# Nanobody mutations at the surface of a DNA ligase BRCT domain

The binder covers a patch on the BRCT domain of DNA ligase from Petrotoga mobilis, where strands and their connecting loops lie beside helices. The patch mixes aliphatic side chains with polar and acidic ones.

Target sequence: KLEGPLKGLVICQTGALSKMTRQEFAEYVESKGGTFSENVTKKTNILVVGENPGSKLDKAQSYGITIMSEEEFFDKYGES

Starting nanobody (VHH), 118 residues: QVQLQESGGGLVQPGGSLRLSCAASGSSSSADIMGWYRQVPGKERELVATIIGKHTTYFADSARGRFTISRGNAKNTVYLQMNNLKPEDTAVYYCWSQASGYPGLGTWGQGTQVTVSS

Backbone model:
Amino acid sequence: KLEGPLKGLVICQTGALSKMTRQEFAEYVESKGGTFSENVTKKTNILVVGENPGSKLDKAQSYGITIMSEEEFFDKYGES
Amino acid sequence: QVQLQESGGGLVQPGGSLRLSCAASGSSSSADIMGWYRQVPGKERELVATIIGKHTTYFADSARGRFTISRGNAKNTVYLQMNNLKPEDTAVYYCWSQASGYPGLGTWGQGTQVTVSS
Repeated sequence: KLEGPLKGLVICQTGALSKMTRQEFAEYVESKGGTFSENVTKKTNILVVGENPGSKLDKAQSYGITIMSEEEFFDKYGES
Repeated sequence: QVQLQESGGGLVQPGGSLRLSCAASGSSSSADIMGWYRQVPGKERELVATIIGKHTTYFADSARGRFTISRGNAKNTVYLQMNNLKPEDTAVYYCWSQASGYPGLGTWGQGTQVTVSS
């Protein structure tokens, strides 16, 4: 894994992000040391929420997974 | 540490309306993500509606078109307006919140009973 602010974190997405496509987001996550996951599981650490999010929100809440808006996620983990 | 207090539940006839309120306290900042879940006895808690930031909303299929979710002026309160209520909406409604920037943290309210009965 690359070193970076997402090292050790498993990241999933629901809804469409304004900054990038899903594929670009998956590559971004990996480039910062994280692991992109297509589905929410008990191993997921963060669910990033874009426009028109789906049922992954319910699953994330039920597993106690951290949910972040797209803006909050990139403010915390972006470029810095 | 955020604490949540629900209000507005009660008994209503089918076709009626209720407005639930959830007030967050214990922090000077509003929670970025707040929402409503409900639970029928013997079943798992299910998502009803979520508001993320100021304007992004999500609704379960059962609520879409009948319920709206909004924030109060100070952003520490969220409202669930429930219209055209049906007997299947009967449940304990829980407010839920996740404070911005705290991985793995979420807070549940104590719940407020909504009963839709003829």

Both chains are numbered sequentially, with no antibody numbering scheme. All structures and binding changes here come from computation rather than experiment.

Initially, the binder's CDR2 lies against target Val49, Pro53 and Leu57, while CDR1 and CDR3 meet the target strand from Thr66 to Ser69. Framework residues face target Asp58 and Gln61. Each candidate carries mutations in the binder and is compared with the parent, the best design up to that point.

## CDR1 and CDR3 at the target strand

The CDR1 mutation p.Ile33Pro comes out ahead in the prediction and becomes the parent. Isoleucine rests on target Ile67 and Met68, whereas proline keeps only Ile67. Binder Asp32 loses its hydrogen bond to target Ser69, and binder Gln98 stops packing on the strand. However, binder Ile52 now reaches target Ile67, and binder Gly104 forms a backbone hydrogen bond with target Gly64. The compact, rigid ring may let the neighbouring loops settle more favourably.

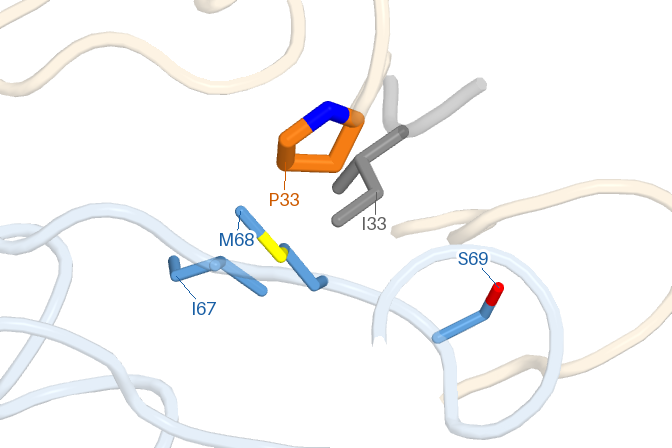
The p.Ile33Pro site, with the old side chain in gray, the new one in orange, and target Ile67, Met68 and Ser69 in blue. Throughout, dashed lines are the polar contacts of just the one model drawn; the discussion ignores those that don't recur across predictions.

With p.Gln98Lys in CDR3, predicted affinity is lower, so this parent stays. Glutamine hydrogen-bonds to the backbone of target Ile65 and Ile67; lysine retains only the Ile65 bond. Binder Thr50 gains contact with target Leu57, but binder Tyr37 leaves target Gln61. An amide both donates and accepts hydrogen bonds, which may suit this pose better than a donor-only amine.

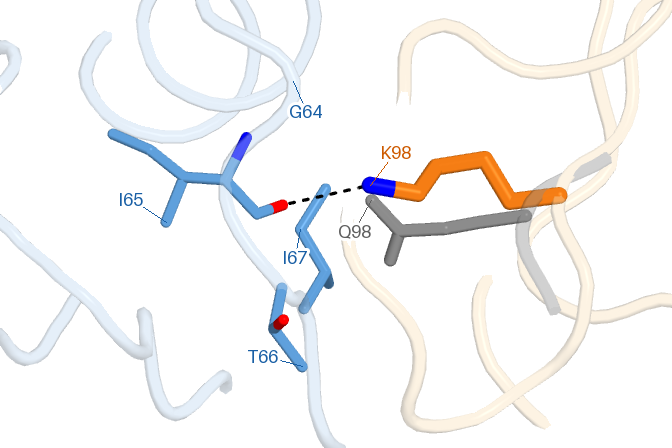
The p.Gln98Lys mutation beside target Gly64, Ile65, Thr66 and Ile67.

## CDR2 between target Pro53 and Ser69

The p.Thr56Ile candidate is about level with the parent and is not retained. Threonine only grazes target Val49 and Gly50, while isoleucine packs against Gly50, Glu51 and Pro53, and binder His55 gains a hydrogen bond to target Glu51. This loop accommodates a hydrophobic side chain, but the added contact brings no predicted benefit.

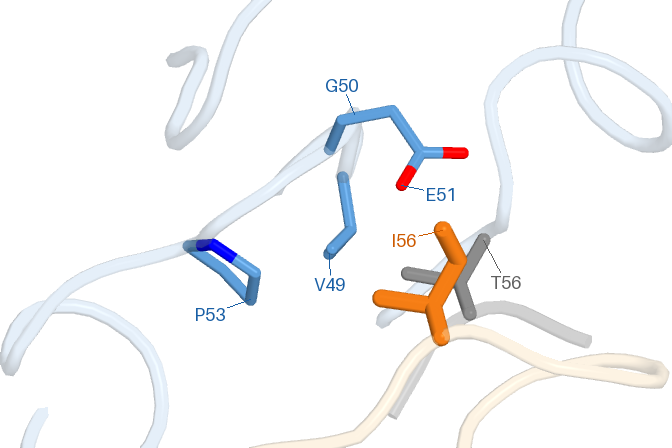
The p.Thr56Ile mutation with target Val49, Gly50, Glu51 and Pro53.

Introducing p.Gly53Ser puts the candidate far behind in the prediction. The parent's glycine sits just within reach of target Ser69, and with serine the model finds no reliable binding arrangement. Space may be too tight for a side chain, or the turn may need backbone angles that favour glycine.

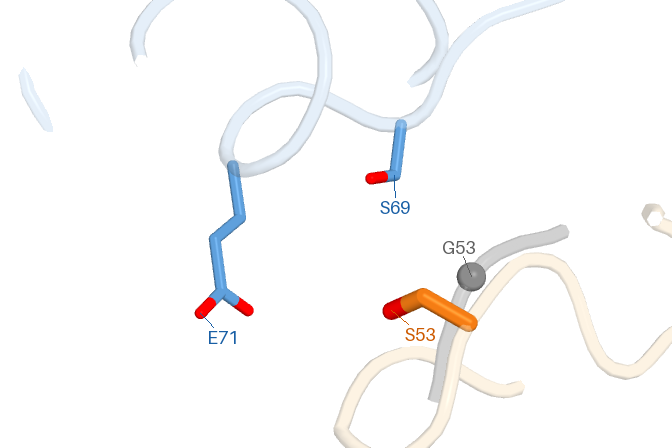
The p.Gly53Ser site near target Ser69 and Glu71.

At the same position, p.Gly53Leu is also far inferior by the score. The light touch on target Ser69 again gives way to an uncertain pose. Since a small polar residue and a larger hydrophobic one fare alike, the likely problem is having a side chain at all. Gly53 stays in the binder.

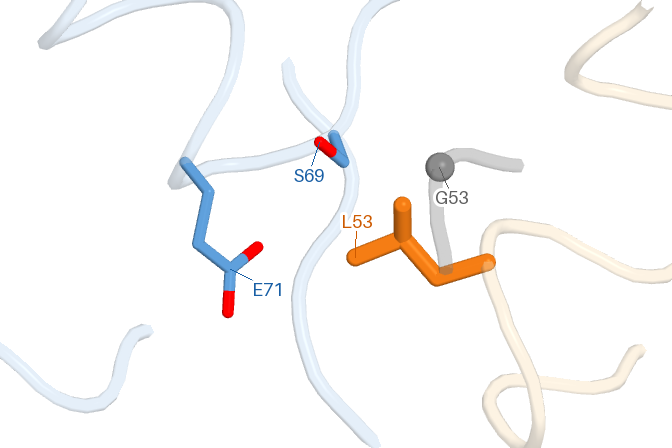
The p.Gly53Leu site near target Ser69 and Glu71.

## The CDR3 tip and the CDR2 face

The p.Tyr102Asn candidate is predicted to bind more weakly and is dropped. Tyrosine in CDR3 only brushes target Thr66, and asparagine makes no stable contact. Binder Thr56 and Gln98 pick up packing on target Pro53 and Thr66, respectively, but binder Ser100 loses its hydrogen bond to target Glu72. The tyrosine may matter mainly by shaping its own loop.

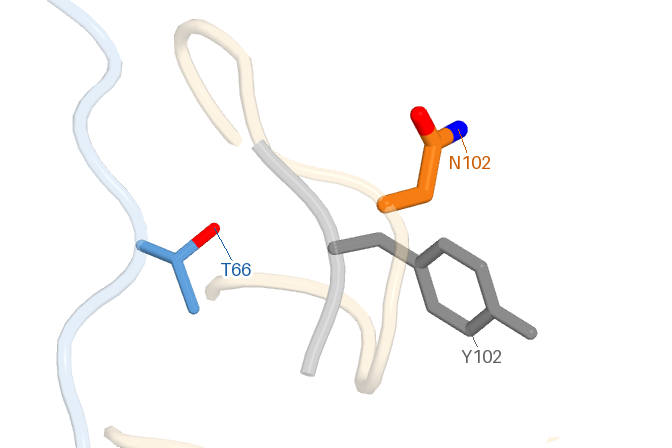
The p.Tyr102Asn mutation beside target Thr66.

In CDR2, p.Ile52Met comes out behind in the prediction, and isoleucine is kept. Both side chains contact target Ile67, Met68 and Ser69, but methionine trades Leu57 for Val49. A branched, less flexible side chain probably fits this largely hydrophobic site better.

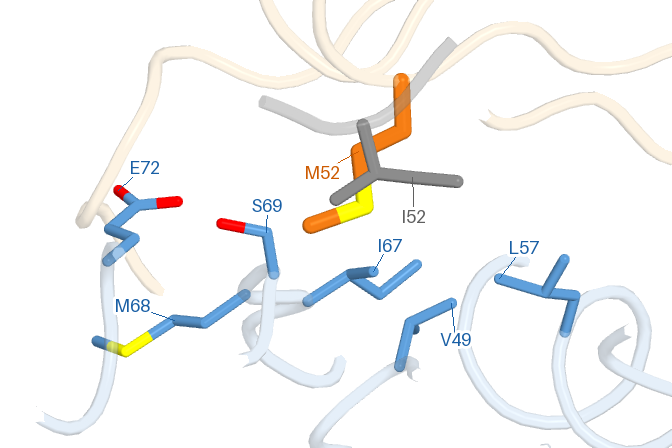
The p.Ile52Met mutation among target Val49, Leu57, Ile67, Met68 and Ser69.

Combining p.His55Tyr, p.Tyr58Lys and p.Gly101Thr lowers predicted affinity, so none is retained. Binder position 55 has no lasting contact in either form. Tyr58 in CDR2 covers target Pro53, Gly54 and Leu57, whereas lysine reaches only Leu57. Threonine at 101 gives up glycine's faint contacts around target Met68 and Glu72. Binder Ile52 also leaves target Leu57, and the bond from binder Ser100 to target Glu72 disappears. Losing the broad aromatic face is a plausible cause, but it is not isolated.

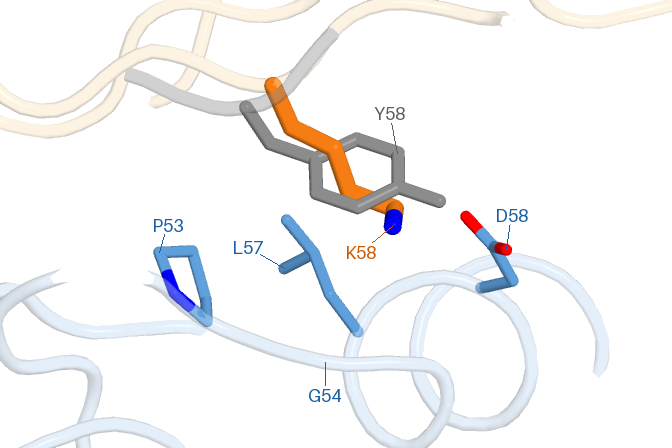
The p.Tyr58Lys mutation with target Pro53, Gly54, Leu57 and Asp58.

## Around target Gln61, Ile67 and Glu72

Predicted affinity is much lower with p.Pro33Asp, which is discarded. Proline lies against target Ile67, whereas the aspartate candidate cannot be placed with confidence. Isoleucine and proline, both nonpolar, are accommodated here; a carboxylate would probably be costly to bury beside Ile67 and may be repelled by nearby target Glu72.

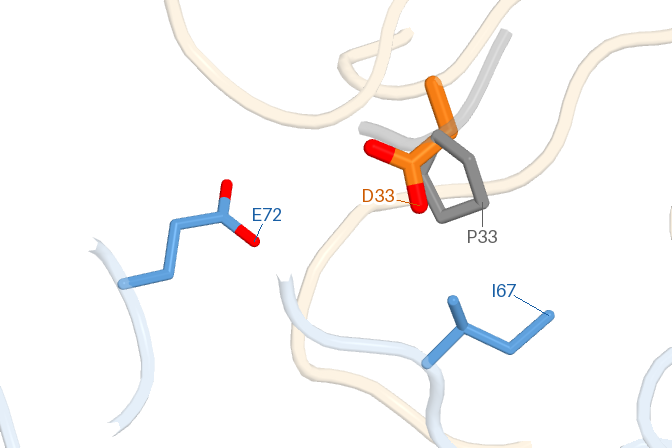
The p.Pro33Asp site with target Ile67 and Glu72.

The CDR3 combination p.Trp96Arg, p.Tyr102His and p.Gly104Asp is far inferior by the score and is set aside. In the parent, Trp96 packs on target Gln61, Tyr102 skims target Thr66, and Gly104 bonds to the backbone of target Gly64. No dependable pose remains after mutation. New charges in place of an aromatic surface and a closely approaching glycine could each be disruptive, but their effects cannot be separated.

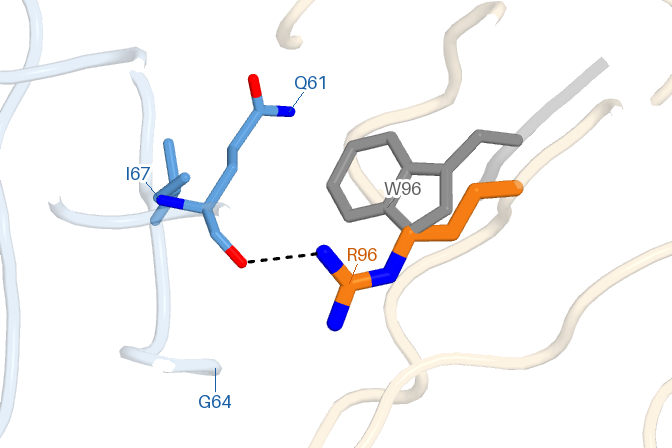
The p.Trp96Arg site with target Gln61, Gly64 and Ile67.

A candidate carrying p.Gly101Glu, p.Pro103Ile and p.Gly104Pro falls behind in the prediction, leaving the parent unchanged. Binder positions 101 and 103 lose their marginal target contacts. Proline at 104 merely grazes target Gly64 and Ile65, and the backbone hydrogen bond is gone, consistent with proline's lack of an amide hydrogen. Binder Ser100 also releases target Glu72. New contacts from binder Thr50 to target Leu57 and Gln61, and from binder Thr56 to target Pro53, apparently do not compensate.

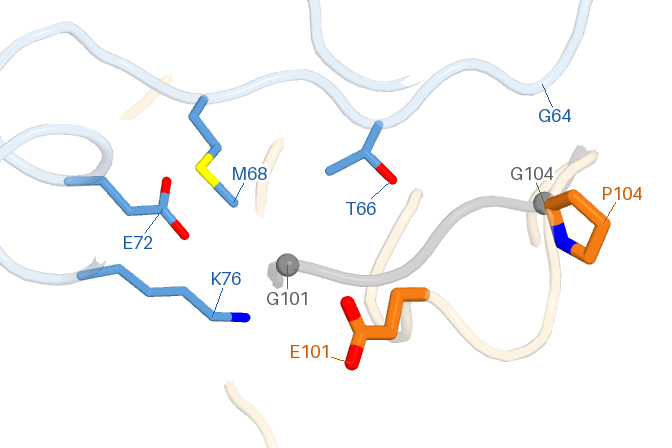
The p.Gly104Pro and p.Gly101Glu mutations with target Gly64, Thr66, Met68, Glu72 and Lys76.

Together, p.Gly53Glu, p.Tyr58Ile and p.Ser100Lys are predicted to bind far more weakly and are not carried forward. They alter the glycine beside target Ser69, the ring over target Pro53, Gly54 and Leu57, and the hydroxyl bonded to target Glu72. The resulting pose is too uncertain for contacts to be assigned. Given the earlier single mutations, losing binder Gly53 could suffice, so little can be concluded about the other two.

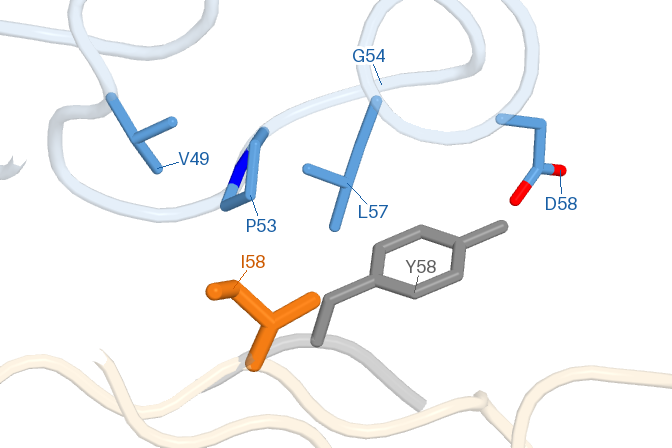
The p.Tyr58Ile site with target Val49, Pro53, Gly54, Leu57 and Asp58.

## The edges of the binding loops

Predicted affinity is higher with p.Ala31Asn in CDR1, and this candidate becomes the parent. Neither side chain holds a steady target contact. Elsewhere, binder Leu47, Thr56 and Gln98 gain packing on target Gln61, Pro53 and Thr66, respectively, and binder Asp32 no longer lies close to the like charge of target Glu72. Relief of that repulsion may outweigh the hydrogen bonds lost from binder Gln98 to target Ile65 and from binder Ser100 to target Glu72.

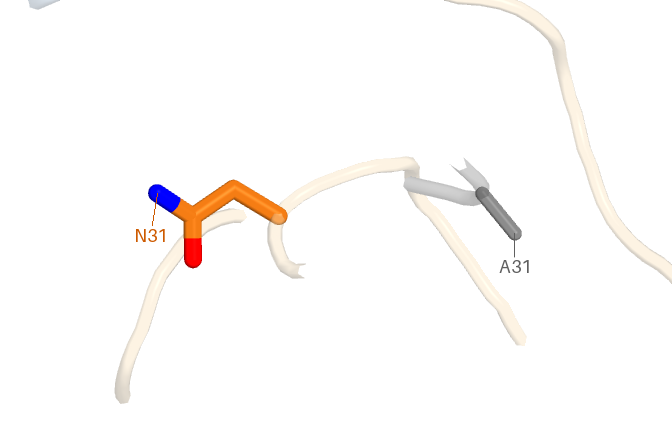
The p.Ala31Asn mutation, with the old binder laid onto the new pose and no target residue near enough to draw.

The combination p.Ser28Ile, p.Thr56Ile and p.Ala99Glu is superior by the score, and all three are carried forward. Binder positions 28 and 99 make no stable target contact before or after, and position 56 remains on target Pro53. Binder Asn31 now packs on target Glu72, and the hydrogen bonds from binder Gln98 and Ser100 return, while packing on target Gln61, Thr66 and Ser69 thins. The gain appears indirect and cannot be assigned to one mutation; p.Thr56Ile alone is neutral in the earlier parent.

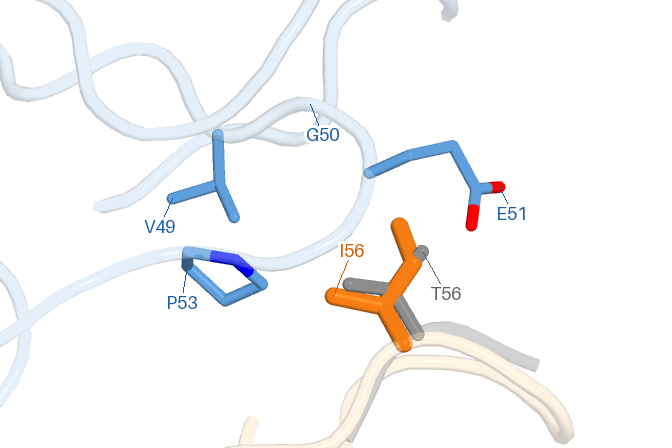
The p.Thr56Ile mutation beside target Val49, Gly50, Glu51 and Pro53.

## CDR3 along the target strand

Applied to this parent, p.Gln98Lys is predicted to bind more tightly and is adopted. Glutamine's hydrogen bond to the target Ile65 backbone is replaced by lysine packing on target Ile67. The reversal of the earlier result suggests that context matters: here glutamine has no bond to Ile67 to lose, and the adjacent binder Glu99 may offset the added positive charge.

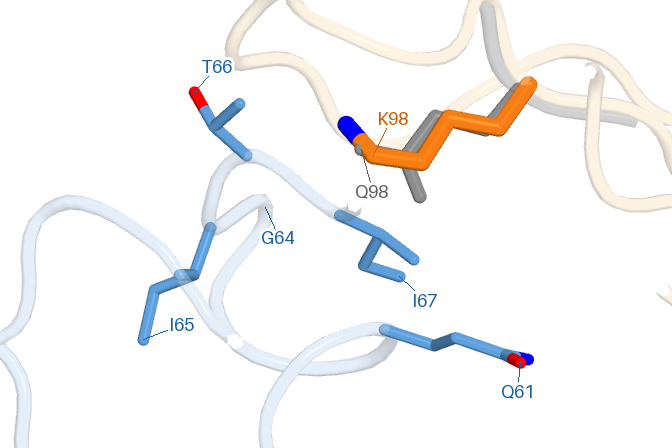
The p.Gln98Lys mutation with target Gln61, Gly64, Ile65, Thr66 and Ile67.

With p.Gly101Tyr, predicted affinity is essentially unchanged, and glycine is kept. Glycine makes a backbone hydrogen bond with target Ile67, while tyrosine instead packs on target Met68, Glu72 and Lys76. The new surface contact seems to roughly balance the lost bond.

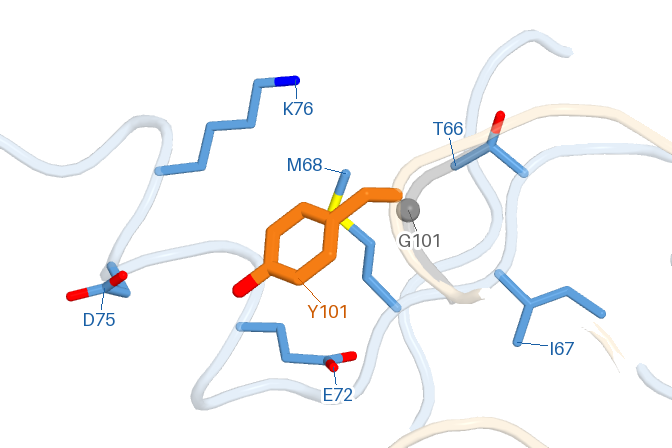
The p.Gly101Tyr mutation with target Ile67, Met68, Glu72 and Lys76.

## The resulting interface

The best design carries p.Ser28Ile, p.Ala31Asn, p.Ile33Pro, p.Thr56Ile, p.Gln98Lys and p.Ala99Glu. It comes out far ahead of the starting nanobody in the prediction, with a confidently modelled interface.

Final sequence: QVQLQESGGGLVQPGGSLRLSCAASGSISSNDPMGWYRQVPGKERELVATIIGKHITYFADSARGRFTISRGNAKNTVYLQMNNLKPEDTAVYYCWSKESGYPGLGTWGQGTQVTVSS

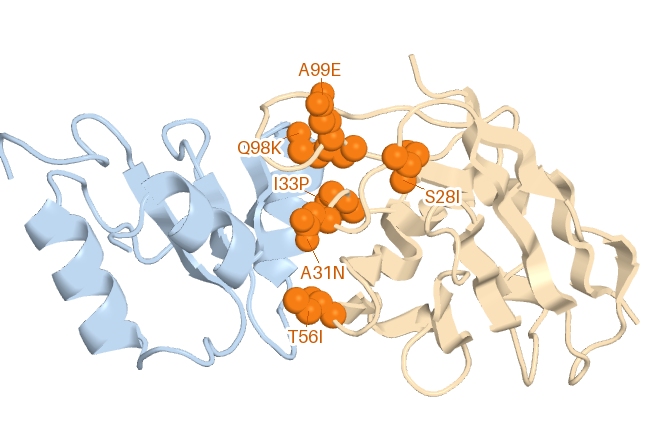
The final complex, with the target in pale blue, the binder in pale orange and side chains that differ from the start as orange spheres.

The predictions favour nonpolar cover over target Val49, Pro53, Leu57 and Ile67. The binder supplies it with compact Pro33, branched Ile52 and aromatic Tyr58, while position 56 accepts threonine or isoleucine. Lys98 adds packing on target Ile67, but helps only in the later background. Target Gln61 is held by packing from binder Trp96 and hydrogen bonds from binder Tyr37 and Thr50, although these positions are not tested singly.

Along the target strand and the loop before it, the modelled interface uses backbone hydrogen bonds from binder Gly101 and Gly104 to target Ile67 and Gly64. Beside target Glu72, it favours neutral polar residues, namely binder Asn31 and Ser100. The predictions argue against a side chain at binder position 53, an acid at 33, methionine at 52 and asparagine in place of Tyr102. Extra packing at positions 56 and 101 is tolerated but does not by itself raise predicted affinity.